The surface covered by this binder was mostly helical, a patch of leucines and aromatic side chains mixed with a few charged residues and running out to the end of the chain. It belonged to an ArnR1-like winged helix-turn-helix domain-containing protein from Pyrobaculum.

Target sequence: MARKRRRSRLEIVIDILETVKAECKPPTRIATEANLAYDRMVKILEALVARGLVRENAGTFCISAEGLKLLESYSQWKWLLDLLGV

The starting design was a 91-residue minibinder: HEEEIRALKAAKEALIAIKEGRTSDDVLIKFLLGPPYISKEEAERAVREGLREYARLRRAGESVSRKAAIVKGIADLLNKKIKELEEKAKQ

Structure prediction before any mutation:
């Protein structure tokens, strides 16, 4: 195993949302910037679109208002999730 | 008020799931999208109250979970907020 622990699925979701926070991006850039295998990233991205956290625009993907809410809330509440061991 | 109440109830249900060890990303996202109606200070106070009760029960010889006590502290805060908003909705 590499030098660091594996990210939780929630941490991976947050990383993907962070990659598209400032601008819409094609899937290949998202996978690279979130440090994910392409096939795994695409499956997660599709779920985020279905949940309304990301939207697709002309082959690129953009954070939604709900996705921005999730990022803000994660920043605010990560301390509690850590305390609860999640 | 109705959206706020719904979000707080969803956050409370997600906390119960977390207490029970169910920590899928669906559960955690539900929690995170629910609690914008409480302050960090209120949450920190609720955690301290839960931990104070935990320590008291431990000293009394009770078999208690620290996680469950923290969850109870936050859930009590959420219930209080829900009740306050429900009373406002009647006015």
């Amino acid at each position: 195993m590499a030098r660091k622990r594996r990210r939780s699925r929630l941490e991976i979701v947050i990383d993907i949302l962070e990659t598209v926070k400032a601008e819409c991006k094609p899937p290949t850039r998202i996978a690279t910037e979130a440090n994910l295998a392409y096939d795994r990233m695409v499956k997660i991205l599709e779920a985020l679109v279905a949940r309304g956290l990301v939207r697709e625009n002309a082959g690129t993907f953009c954070i939604s208002a709900e996705g921005l809410k999730l990022l803000e809330s994660y920043s605010q509440w990560k301390w509690l999730l850590d305390l609860l061991g999640v | 008020h109705e959206e706020e109440i719904r979000a707080l109830k969803a956050a409370k249900e997600a906390l119960i799931a977390i207490k029970e060890g169910r920590t899928s990303d669906d559960v955690l996202i539900k929690f995170l999208l629910g609690p914008p109606y409480i302050s960090k200070e209120e949450a920190e106070r609720a955690v301290r109250e839960g931990l104070r009760e935990y320590a008291r029960l431990r000293r009394a010889g009770e078999s208690v979970s620290r996680k469950a006590a923290i969850v109870k502290g936050i859930a009590d805060l959420l219930n209080k907020k829900i009740k306050e908003l429900e009373e406002k909705a009647k006015q």

Every structure here was predicted, and every reported effect came from a model's assessment of the interface, with nothing measured. At each step, a script made one or more replacements in the parent sequence, meaning the best design up to that point, and the variant was compared with that parent.

The first step combined L33R and I70A. In the binder's second helix, L33 lay against the target's E66, K69 and L70, while I70, in the fourth helix, rested on the target's L83 and L84. Modeling suggested that the binder lost affinity, and the parent was kept. R33 gave up the leucine's contacts for a hydrogen bond to the backbone of the target's R51, and A70 hardly reached either leucine. The binder's A43 also came off the target's W79. The new polar bond probably could not repay so much lost nonpolar contact.

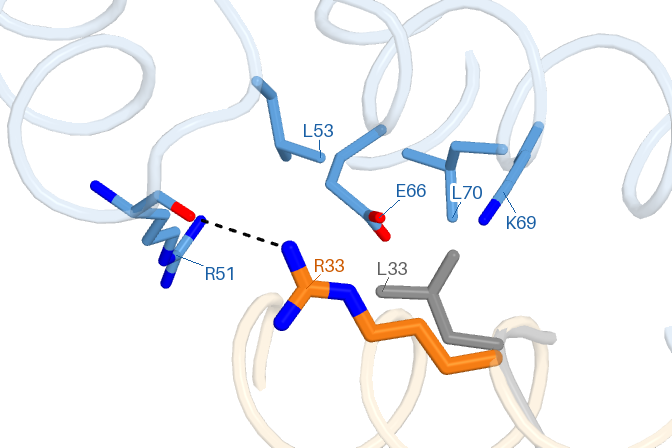
L33R beside the target's R51, L53, E66, K69 and L70, with the old side chain in gray, the new one in orange and target residues in blue. Throughout, dashed lines are the polar contacts of just the one model drawn; some don't hold up in repeat predictions, and the text doesn't count them.

Next came L28M and R66N. L28, in the second helix, touched the target's L10 and V86, and R66, in the fourth, only grazed its L83. Following these replacements, predicted binding was reduced, so neither was retained. M28 kept the old contacts and added the target's L81, but the binder's L32 lost that same residue, and N66 held no lasting contact. The methionine may simply have taken over a neighbor's contact, at the price of a more flexible side chain.

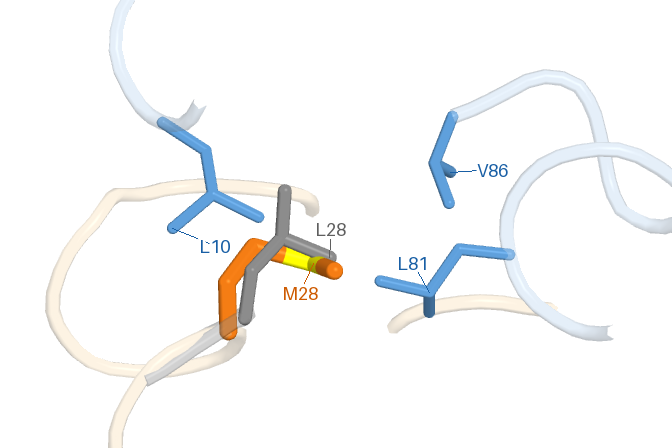
L28M with the target's L10, L81 and V86.

F31I was paired with K67V. The ring of F31, in the second helix, sat on the target's L80 and L81, and K67, in the fourth, brushed its L84. Carrying both replacements, the design was predicted to be a much weaker binder than the parent sequence and was dropped. I31 left L80 and scarcely met L81, and the binder's L33 lost the target's E66. V67 did settle against L84, and the binder's I18 reached the target's V86. The likeliest problem was that a short, branched side chain could not fill the space of the ring, although this step did not isolate it.

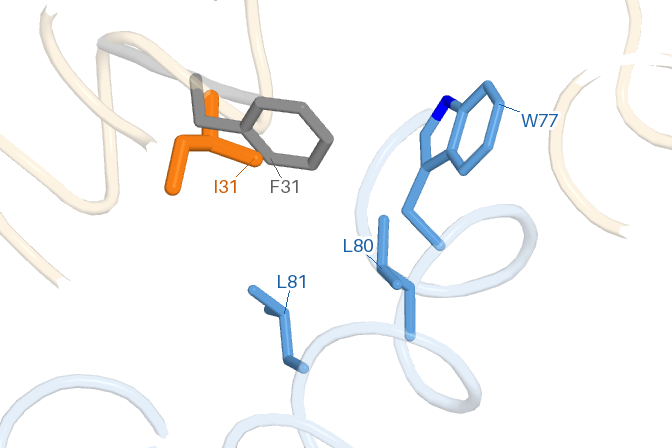
F31I with the target's W77, L80 and L81.

P36A changed a second-helix proline that had no persistent contact with the target. The variant's modelled engagement remained about steady, and the parent stayed in place. The alanine made no lasting contact either, which suggested that the interface was indifferent to this swap.

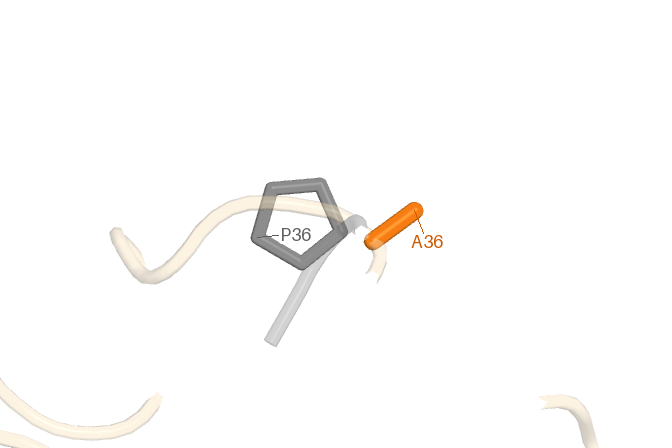
P36A, with no target residue near enough to be drawn.

The following step made D26F, L32V and S39G. In the second helix, D26 formed a salt bridge with the target's R51, and L32 nestled among its L10, L70, S73, Y74 and L81, with a backbone hydrogen bond to S73. S39, in a loop, skimmed the target's W77. Modeling suggested a loss of affinity, and the variant was set aside. F26 traded the salt bridge for contact with the target's A47, L48 and R51. V32 lost L10, L81 and the hydrogen bond, and G39 fell out of contact, although the binder's F31 picked up W77. Losing a charge pair and shortening a well-buried leucine could each have contributed.

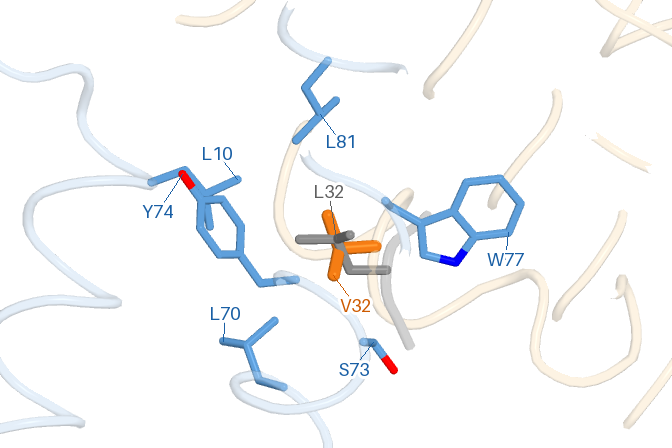
L32V among the target's L10, L70, S73, Y74, W77 and L81.

S63K, K67R and I74M also arrived together. S63 sat in a loop without a stable target contact. In the fourth helix, K67 brushed the target's L84 and I74 touched its L80. Following these replacements, predicted binding was enhanced, and the variant became the parent sequence. R67 lay along L84 and hydrogen-bonded to its backbone, M74 kept L80, and K63 remained out of contact. The binder's F31 and L32 both gained the target's W77, while F31 let go of L81. Arginine's long stem and hydrogen-bonding tip plausibly suited this spot near the target's C-terminus, but the credit belonged to the group as a whole.

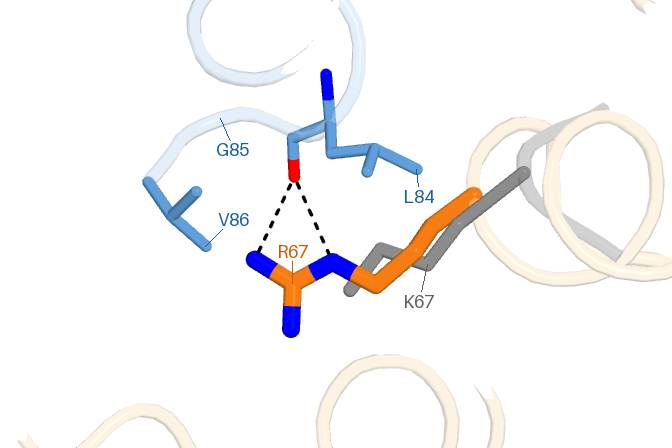
K67R beside the target's L84, G85 and V86.

E4Q removed a charge from the binder's first helix, where the glutamate had no regular contact with the target. Carrying it, the design was predicted to bind about as well as the parent, which was left unchanged. Q4 also stayed clear of the target, so the charge there seemed to matter little.

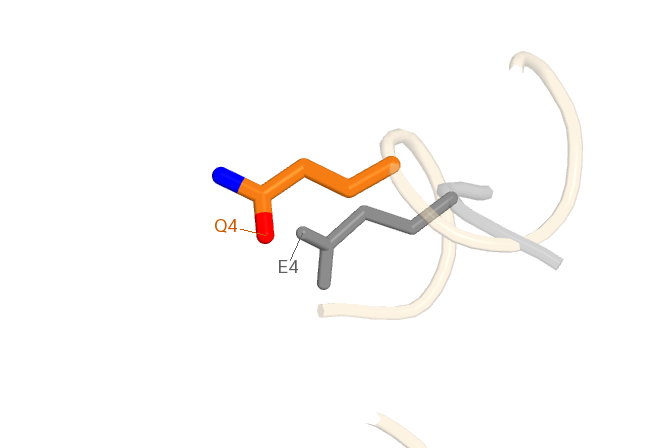
E4Q, with no target residue within drawing range.

K40R replaced a third-helix lysine that leaned on the target's W79. The variant's engagement intensified in the model, and it became the new parent. R40 touched the same tryptophan, so the contacts alone did not explain the gain. One possibility was that arginine's flat guanidinium group lay against the indole ring better than lysine's compact amino group had.

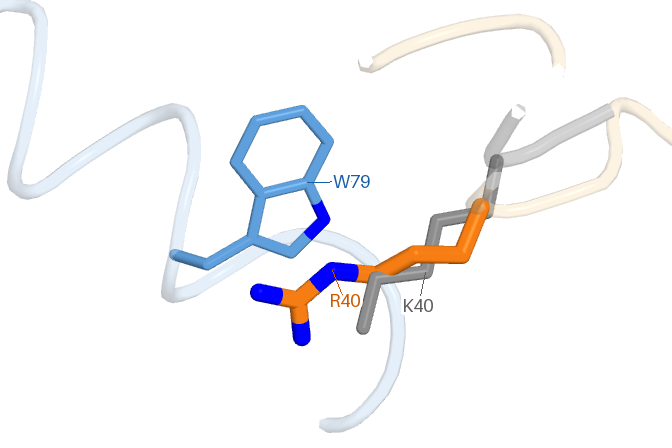
K40R next to the target's W79.

Then came D26N, L32T and E44D. D26 still paired with the target's R51, and L32 now touched W77 as well as its original partners. E44, in the third helix, lay against the target's W79. Modeling suggested that the binder lost a great deal of affinity, and the parent was retained. N26 made a hydrogen bond in place of the salt bridge, and the shorter D44 almost lost W79. T32 kept only L70, S73 and Y74 and no longer made the backbone hydrogen bond. New contacts from the binder's F31 to the target's L81, and from P35 to W77, did not compensate. As with valine, a small side chain probably left site 32 underfilled, and threonine also brought a hydroxyl into greasy surroundings.

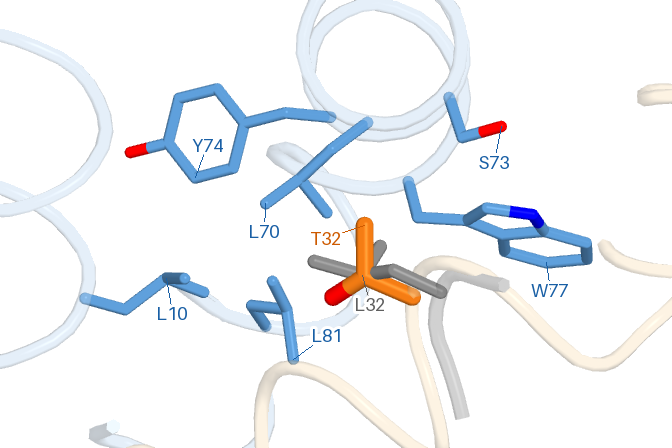
L32T among the target's L10, L70, S73, Y74, W77 and L81.

R66A and G73H both fell in the fourth helix, where R66 grazed the target's L83 and G73 had no enduring contact. Following the pair, predicted binding was reduced, and both were discarded. Neither new residue engaged the target, and the binder's M74 lost a contact with the target's W77. The contacts offered little explanation, though a histidine in place of glycine might have disturbed the binder's own packing.

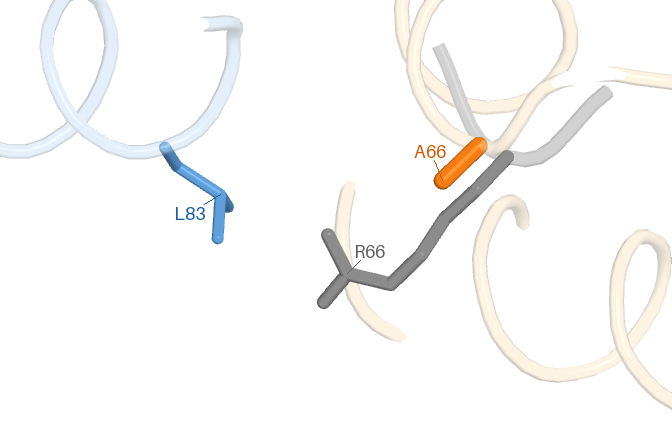
R66A near the target's L83.

I29Q and L33H replaced neighbors on one face of the second helix. Both old residues touched the target's L70, and L33 also covered its E66 and K69. Carrying these replacements, the design was expected to be a far weaker binder than the parent and went no further. Q29 hydrogen-bonded to the target's R51, H33 lost steady contact, and the binder's L32 slipped off W77 and L81. The binder's F31, P35 and R67 gained contact with L81, W77 and L84, respectively. As with L33R, a bond to R51 appeared to be a poor exchange for nonpolar cover over the target's L70.

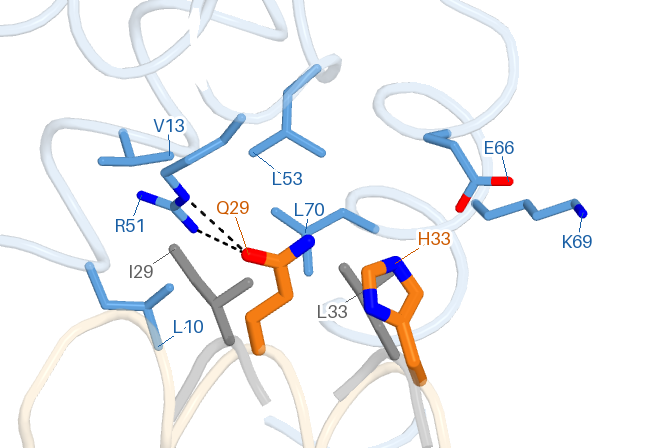
I29Q and L33H with the target's L10, V13, R51, L53, E66, K69 and L70.

I70V trimmed a single carbon from the binder's isoleucine that rested on the target's L83 and L84. The variant's predicted engagement faded, so isoleucine stayed. V70 still touched both leucines, but presumably fitted less snugly. Because this replacement stood alone, it also suggested that I70A had contributed to the loss in the first step.

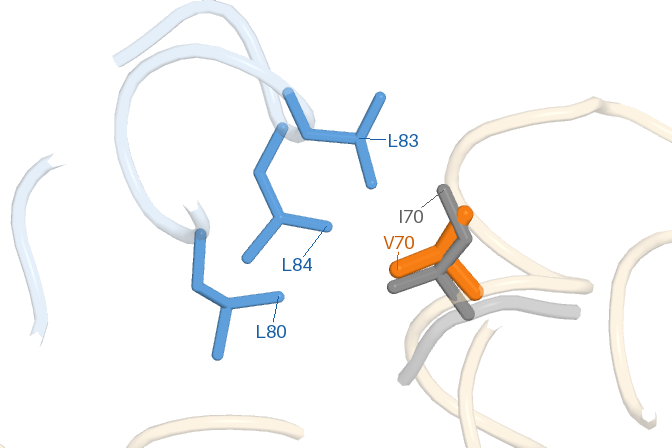
I70V with the target's L80, L83 and L84.

P35M was combined with R40Q. P35, in the second helix, had only a glancing contact with the target's W77, and R40 leaned on its W79. Modeling suggested that the binder gained affinity, and both replacements were carried forward. M35 settled against W77. Q40 also touched W77 and formed hydrogen bonds to W79 and the backbone of the target's Q76. Meanwhile, the binder's F31 traded W77 for L81, and L32 lost L10 and W77. A pliable methionine and a flat, hydrogen-bonding amide seemed well matched to the tryptophans, though their separate effects were unknown.

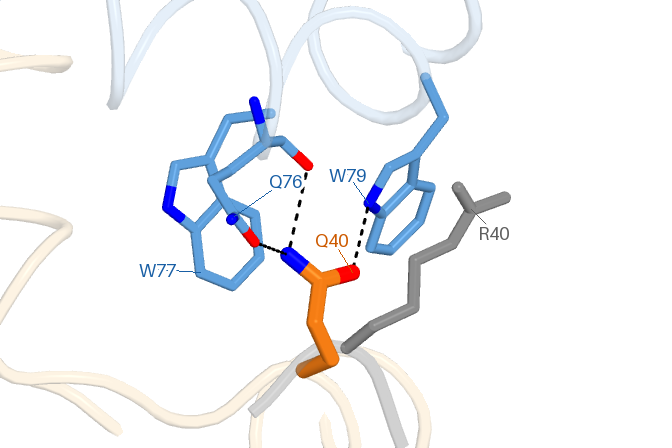
R40Q with the target's Q76, W77 and W79.

M35W then replaced the methionine lying against the target's W77. Following this replacement, computed binding was reduced, and methionine was kept. W35 retained W77 and even added the target's L80, so the contacts did not account for the loss. The large, rigid ring may have been harder to accommodate.

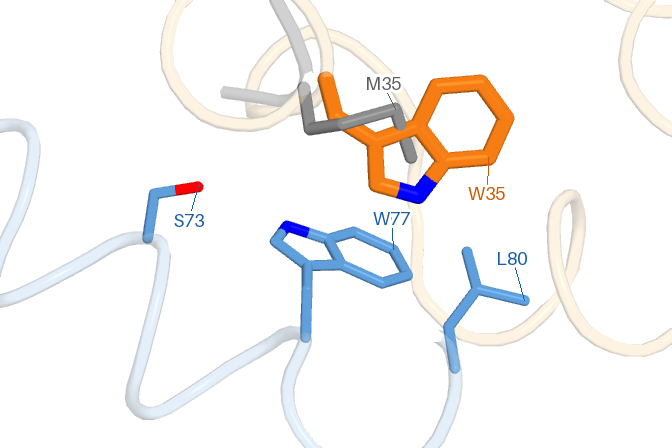
M35W with the target's S73, W77 and L80.

Another step joined D26E and A43W. D26 held its salt bridge to the target's R51, and A43, in the third helix, was tucked against its W77 and W79. Carrying both, the design was predicted to be a much weaker binder than the parent and was rejected. E26 kept the charge but made only fleeting contact with R51, and W43 touched W77 alone. The binder's F31 lost L80, I38 lost W77, and Q40 lost its bond to Q76, although R67 gained one to the backbone of the target's G85. The bulky ring probably pushed its surroundings apart, while the longer acid may have been poorly placed.

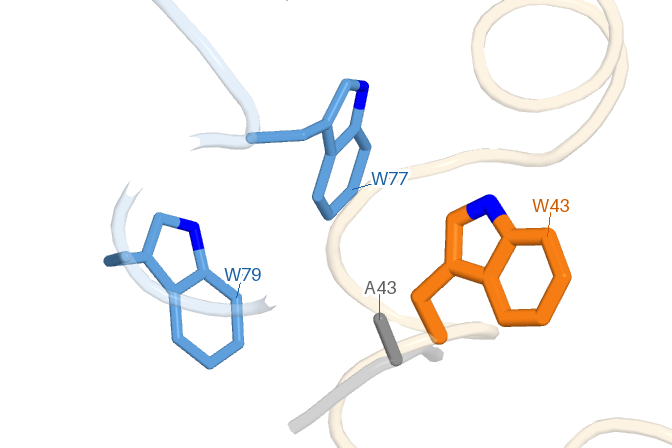
A43W with the target's W77 and W79.

A43N was tried with I70T, replacing the alanine beside the target's tryptophans and the isoleucine on its L83 and L84. The variant's modelled engagement faded sharply, and the parent stood. N43 lost W79 and T70 lost L83, which the binder's R66 picked up. I38 came off W77, and Q40 lost its hydrogen bonds to Q76 and W79. Similar disruption had accompanied A43W, hinting that position 43 had little room to spare, and the smaller, polar threonine likely added to the cost.

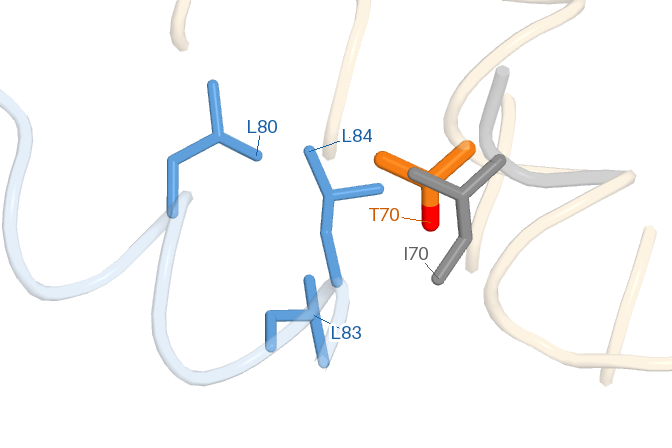
I70T with the target's L80, L83 and L84.

The best design overall was the one from the P35M and R40Q step, which differed from the start by P35M, K40Q, S63K, K67R and I74M. It was predicted to bind far better than the starting design, with a confidently modelled interface.

Final sequence: HEEEIRALKAAKEALIAIKEGRTSDDVLIKFLLGMPYISQEEAERAVREGLREYARLRRAGEKVSRRAAIVKGMADLLNKKIKELEEKAKQ

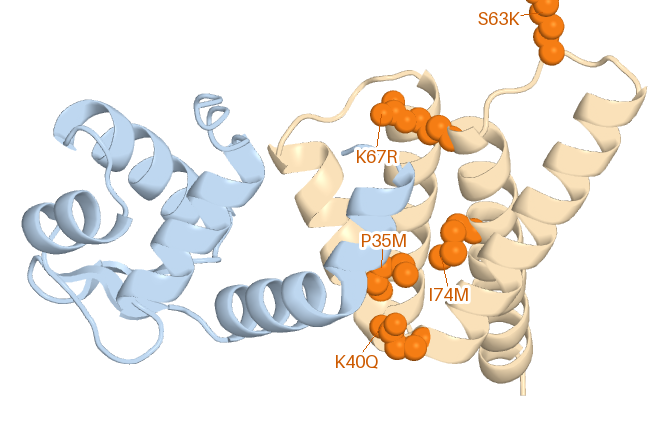
The whole final complex, with the target in pale blue, the binder in pale orange and side chains that differ from the start as orange spheres.

For this target, the predictions favored a closely fitted nonpolar core. The binder's second helix carried much of it, with L28, I29, F31, L32 and L33 covering the target's L10, L70, Y74, L80, L81 and V86. In the fourth helix, isoleucine suited position 70 against the target's L83 and L84, and M74 covered L80. Around the target's W77 and W79, the preferred binder had a flexible methionine at 35, a hydrogen-bonding glutamine at 40 and a small alanine at 43, supported by I38, E44 and V47. At the edges, its D25 paired with the target's R9 and R51, D26 with R51, and R67 bonded to the backbone of L84.

The predictions argued against shrinking the binder's core side chains or making them polar, enlarging position 43, placing tryptophan at 35, and replacing D26. Most of those lessons came from combined replacements, with only I70V and M35W tested alone. Even so, the favored designs had side chains that fitted the available space and added hydrogen bonds while keeping the nonpolar surface covered.